Biochemist: The target is a lipolytic protein from Vibrio caribbeanicus, with this sequence: MKKLLILSVFLTYGLNFHYFNGELRKLKSFAINEQNFYKKIDEGIKHRVPSENPSVVFLGDSIMSGLRNHDLSLSNNVENWAIAGDTSKLLLERLLEYDLQGIQSIHLMIGINDLGRNASVEEVITNLNFIIDLLSLCQCEILLYNVLYTDGISRNNDIILQLNSLIDDLAELKSIKTVDLNWFVSEGEQLKSKYTNDGLHLNQSGYELWINKLILK

The starting design is a 69-residue minibinder: SRRERGRAIADELYPIFRPLVLGAKSPREALAYLRDFYKALKYFISRDDARDYVLRLLLEYLDYARRRA

How does it sit on the target?

Structural biologist: All the structures and binding effects here are computed, and none is measured. The binder's second and third helices cover a hydrophobic patch that includes target L92, L96, L100, F130, L134 and L137. Around it, binder R35, K42, D48 and R51 form salt bridges with target D99, E97, K89 and E93, respectively.

Biochemist: What does L31Q do, in helix 2?

Structural biologist: It gives a large predicted gain and becomes the working design. The leucine rests against target L100, L134 and L137. Glutamine gives up L134 but hydrogen-bonds to the backbone of target Y98 and L100. Satisfying that loop's polar groups probably outweighs the hydrogen bonds that binder R28 loses.

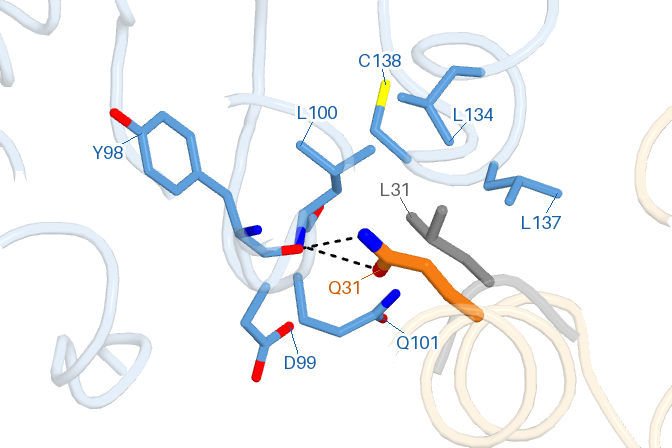
L31Q near target Y98, L100 and L137, with the old side chain gray, the new one orange and target residues blue. In every panel, a dashed line is a polar contact in that particular model; a bond that most other predictions lack is treated as absent in the text.

Biochemist: And F37L, in the same helix?

Structural biologist: It ranks about the same and is not kept. Neither side chain has a steady partner on the target. Binder Q31 loses contact with target L100, while new contacts elsewhere may compensate.

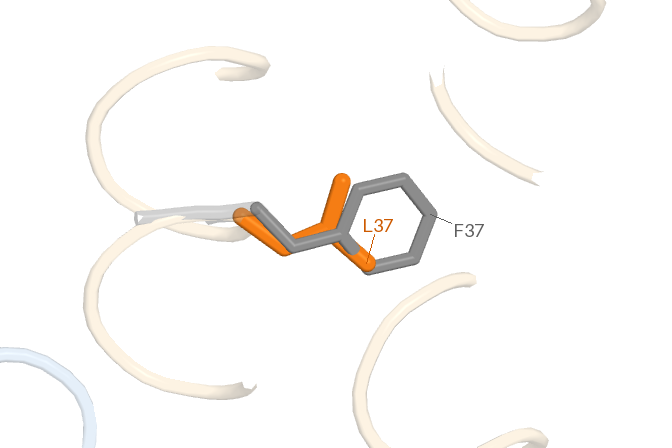
F37L, with no target residue close enough to draw.

Biochemist: What about P27Q+R28E+L34M+Y38F?

Structural biologist: That mutant comes out far behind in the prediction. In the working design, these helix 2 residues reach from target L137, Q139 and Q101 across to L96 and E97. The mutant cannot be placed reliably, and no single substitution can take the blame.

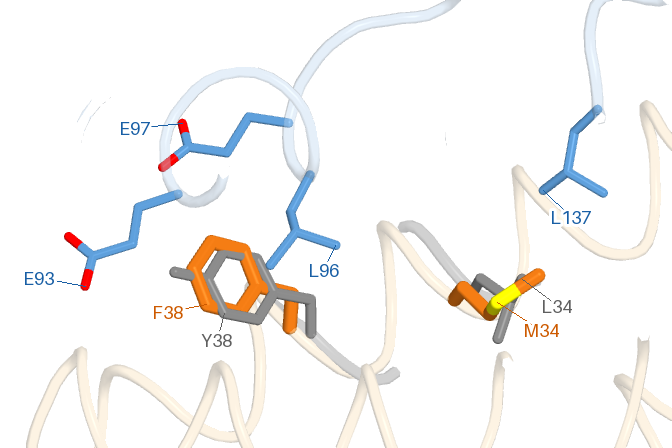
Y38F and L34M with target E93, L96, E97 and L137.

Biochemist: How does L34N fare alone?

Structural biologist: The calculation strongly disfavors it. Binder L34 only grazes target L137, yet the mutant has no dependable binding position. Direct contact explains little, though the leucine may support the binder's own helix packing, where a polar asparagine would fit poorly.

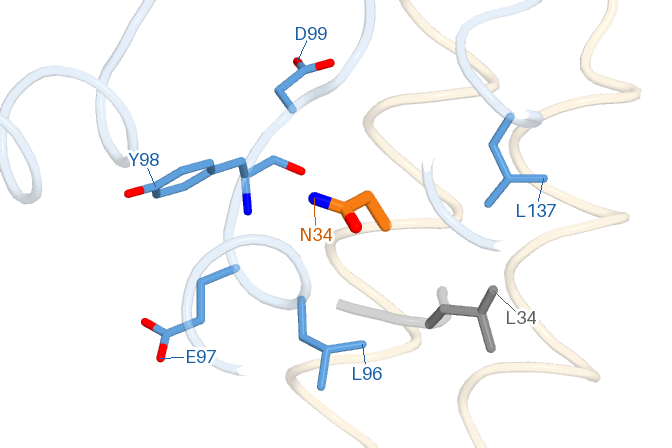
L34N laid onto the earlier design's pose, near target L96, Y98 and L137.

Biochemist: What happens with D48E, in helix 3?

Structural biologist: The prediction is essentially unchanged, so aspartate stays. It pairs with target K89 but also lies near the like-charged E93, whereas glutamate hardly reaches either. Losing an attraction and a repulsion together may cancel out.

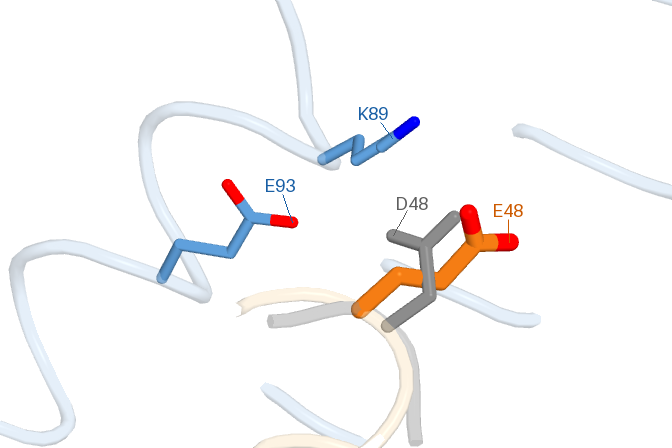
D48E beside target K89 and E93.

Biochemist: And R28S+Q31L+V54Y+L62N?

Structural biologist: It ranks far worse. Binder S28 still meets target Q101, Y54 adds target L134 to its L96 contact, and N62 keeps only a faint touch on target D133. Restoring L31 removes the glutamine's hydrogen bonds to the loop. That is a likely cause, given the L31Q result, though the other substitutions may contribute.

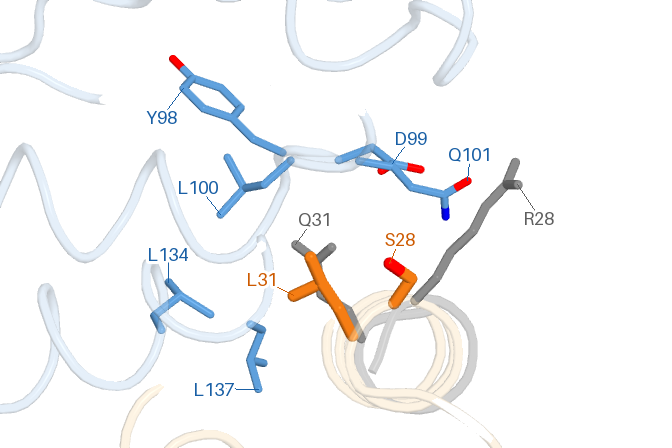
Q31L and R28S with target Y98, L100, Q101 and L137.

Biochemist: What does S46P do, in the loop before helix 3?

Structural biologist: It comes out level and is set aside. Neither residue steadily contacts the target, and the loop appears to tolerate proline's restricted backbone.

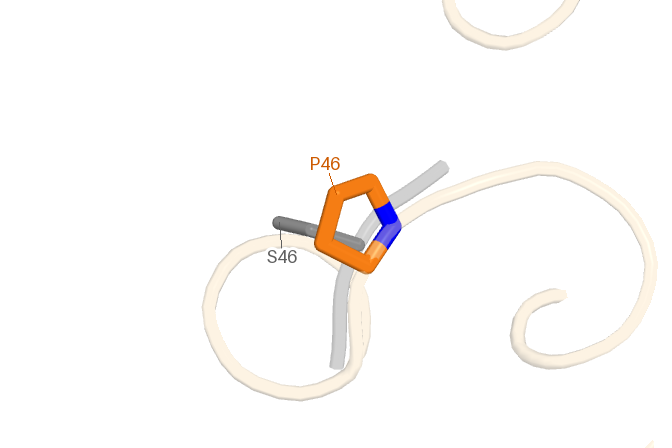
S46P, with no target residue near enough to show.

Biochemist: How about R51A, in helix 3?

Structural biologist: That is expected to hurt. Arginine lays its long side chain against target L92 and L96 and forms a salt bridge with E93, while alanine scarcely reaches the surface. Those contacts seem worth more than relief from the nearby positive charge of target K89.

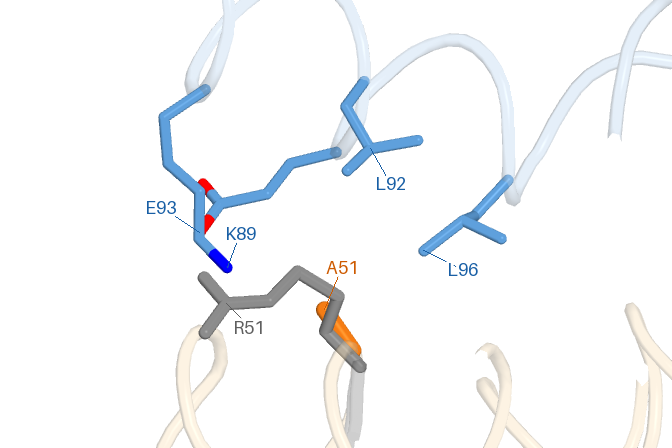
R51A with target K89, L92, E93 and L96.

Biochemist: What comes of P27A+R28L+Y38R+V54I?

Structural biologist: A large predicted loss. The substitutions alter the start of helix 2 along with binder Y38 and V54, which both cover target L96. With no trustworthy arrangement for this mutant, its contacts cannot tell us which change matters.

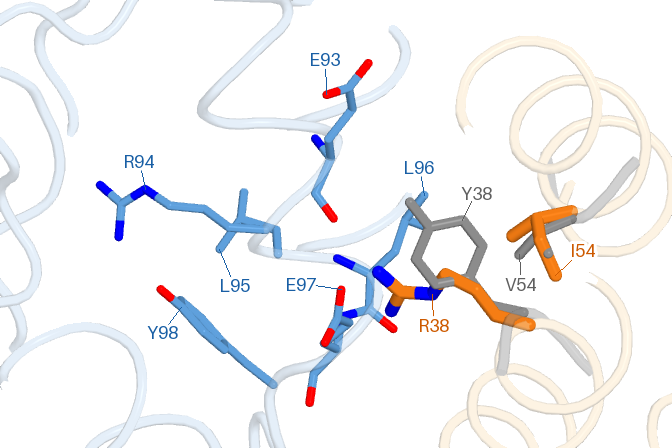
Y38R and V54I laid onto the earlier design's pose, near target E93, L96 and E97.

Biochemist: And Y38L by itself?

Structural biologist: It ranks far worse. Tyrosine spans target L96 and E97, but leucine reaches only L96. Binder Q31 also loses target L100, and binder V54 loses L96. Hydrophobicity alone seems insufficient here, and the ring's reach may help seat both helices.

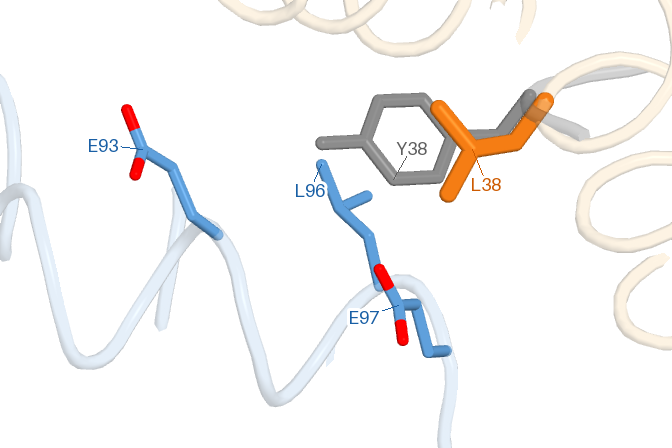
Y38L beside target E93, L96 and E97.

Biochemist: What about Y38K?

Structural biologist: It is heavily disfavored by the calculation, and no convincing complex emerges. Lysine could in principle pair with target E97, but it lacks the broad ring that lies over L96. As with leucine, losing tyrosine's shape is a plausible cause.

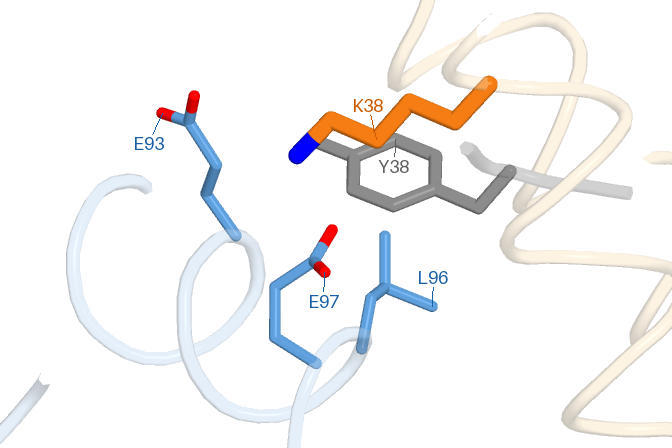
Y38K with target E93, L96 and E97.

Biochemist: How does Y61W do, late in helix 3?

Structural biologist: It comes out behind in the prediction. Both rings lean on target L137, so the larger one finds no new partner. Binder R47 gains contact with target E93 while binder V54 loses L96, which suggests a shift in seating but does not clearly explain the result.

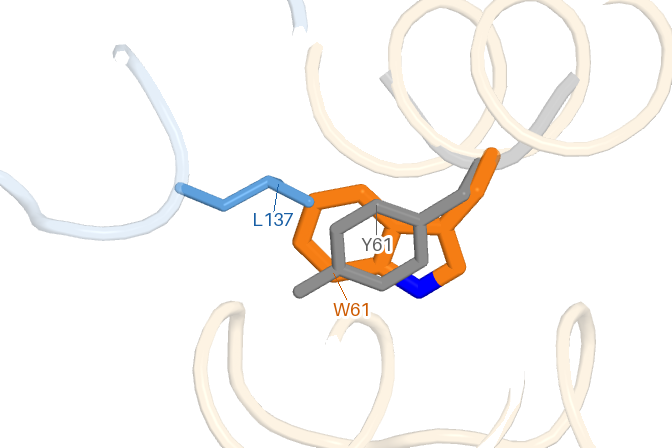
Y61W against target L137.

Biochemist: And K39L, in helix 2?

Structural biologist: It is expected to help, and it joins the working design. Lysine has no steady target contact, whereas leucine lies against target E97. Glutamate has a nonpolar stretch below its charged tip, and covering that may explain the gain, as may leucine's preference for helices. Meanwhile, binder R35 loses a hydrogen bond to target Y98, and binder V54 loses L96.

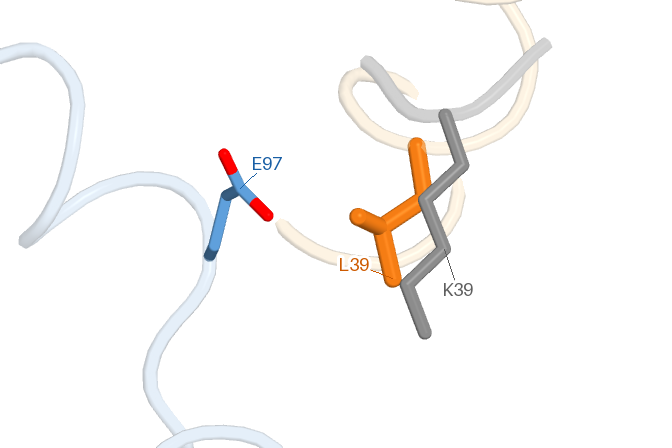
K39L beside target E97.

Biochemist: What does L22F+S26D+S46P+L59T do?

Structural biologist: It ranks better, and all four substitutions enter the working design. Binder positions 22 and 46 have no steady target contact before or after. D26 now brushes target Q139, and T59 skims F130, where leucine skimmed both F130 and D133. Such slight contacts do not explain the gain, and no one substitution earns the credit. S46P alone was neutral in the earlier design.

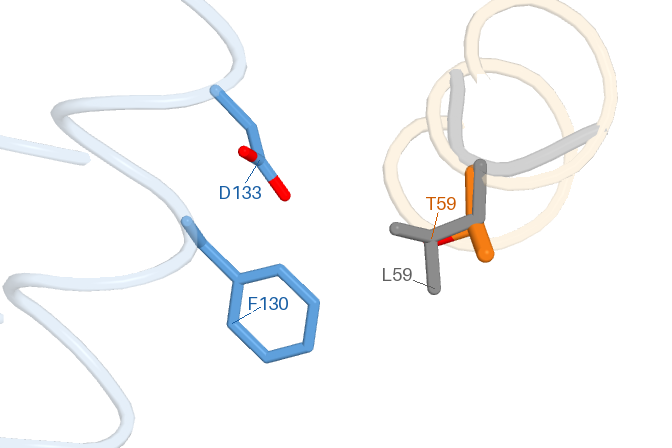
L59T near target F130 and D133.

Biochemist: How about R35K+Y38R+L39I+L55M?

Structural biologist: This mutant falls far behind in the prediction, and its placement is uncertain. Binder R35, Y38 and L39 normally surround target E97, while L55 bridges target L92 and F130. Replacing Y38 is a reasonable suspect from the single substitutions, but its effect is not isolated here.

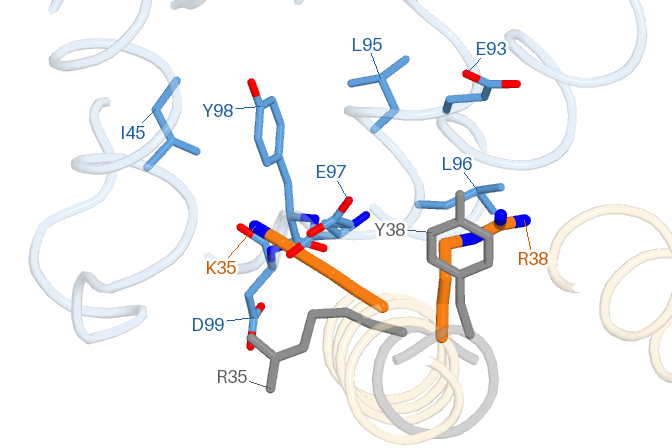
R35K and Y38R laid onto the earlier design's pose, near target L96, E97, Y98 and D99.

Biochemist: And P27L+R28K+R47H+L58P?

Structural biologist: It is expected to hurt badly, with no reliable fit to inspect. In the working design, P27 and R28 hold the target around L137 to Q139, R47 pairs with target E93, and L58 sits against target D133, L134 and L137. Proline could distort helix 3, although any of the four might contribute.

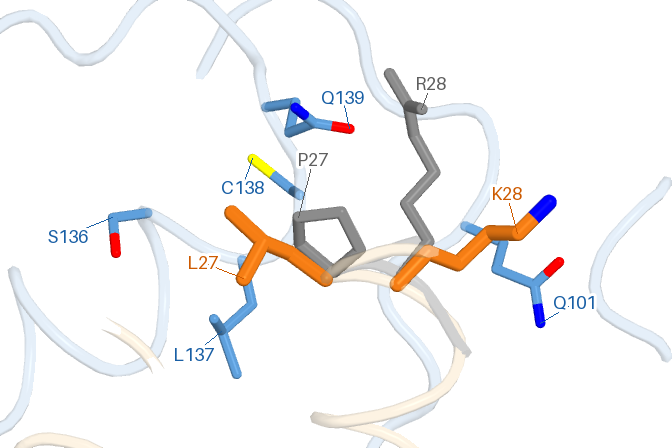
R28K and P27L laid onto the earlier design's pose, near target Q101, L137, C138 and Q139.

Biochemist: What happens with D26R+P27I+Q31K+L55K?

Structural biologist: The predicted loss is large, and the binding geometry is unresolved. Lysine cannot both donate and accept hydrogen bonds as binder Q31 can, and K55 would bring charge toward target L92 and F130. Both are plausible costs, but neither can be separated from the other changes.

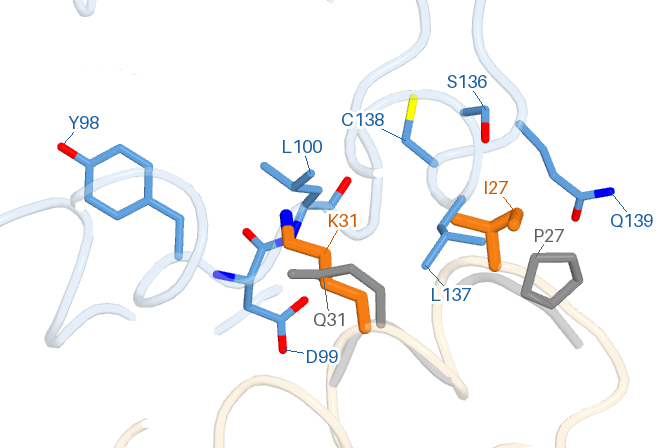
Q31K and P27I laid onto the earlier design's pose, near target Y98, L100, L137 and Q139.

Biochemist: Which design is best overall?

Structural biologist: The one carrying L22F+S26D+L31Q+K39L+S46P+L59T, which ranks far better than the start and has a confidently predicted interface. Its sequence is: SRRERGRAIADELYPIFRPLVFGAKDPREAQAYLRDFYLALKYFIPRDDARDYVLRLLTEYLDYARRRA

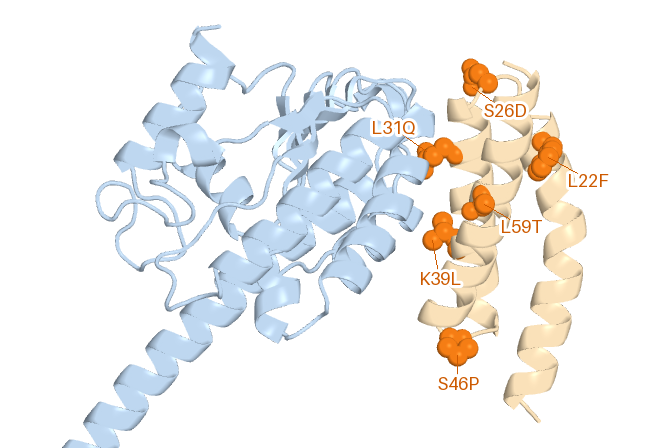
The final complex, with the target pale blue, the binder pale orange and side chains that differ from the start as orange spheres.

Biochemist: So what does this target want from a binder?

Structural biologist: The predictions favor two helices that cover its hydrophobic patch and satisfy the polar rim. The clearest preferences are glutamine at binder position 31 for the backbone of target Y98 and L100, tyrosine at 38 across L96 and E97, leucine at 39 against E97, and arginine at 51 reaching L92, L96 and E93. Binder P27, L55, L58 and Y61 supply further nonpolar cover, R28 adds hydrogen bonds, and K42 and R47 meet the acidic edge, though of these only Y61 is varied alone.

The calculation disfavors leucine or lysine at 38, alanine at 51, tryptophan at 61 and asparagine at 34, even though that position hardly meets the target. Proline within helix 3 and charge facing the hydrophobic patch also look worth avoiding, but that evidence comes only from combined substitutions.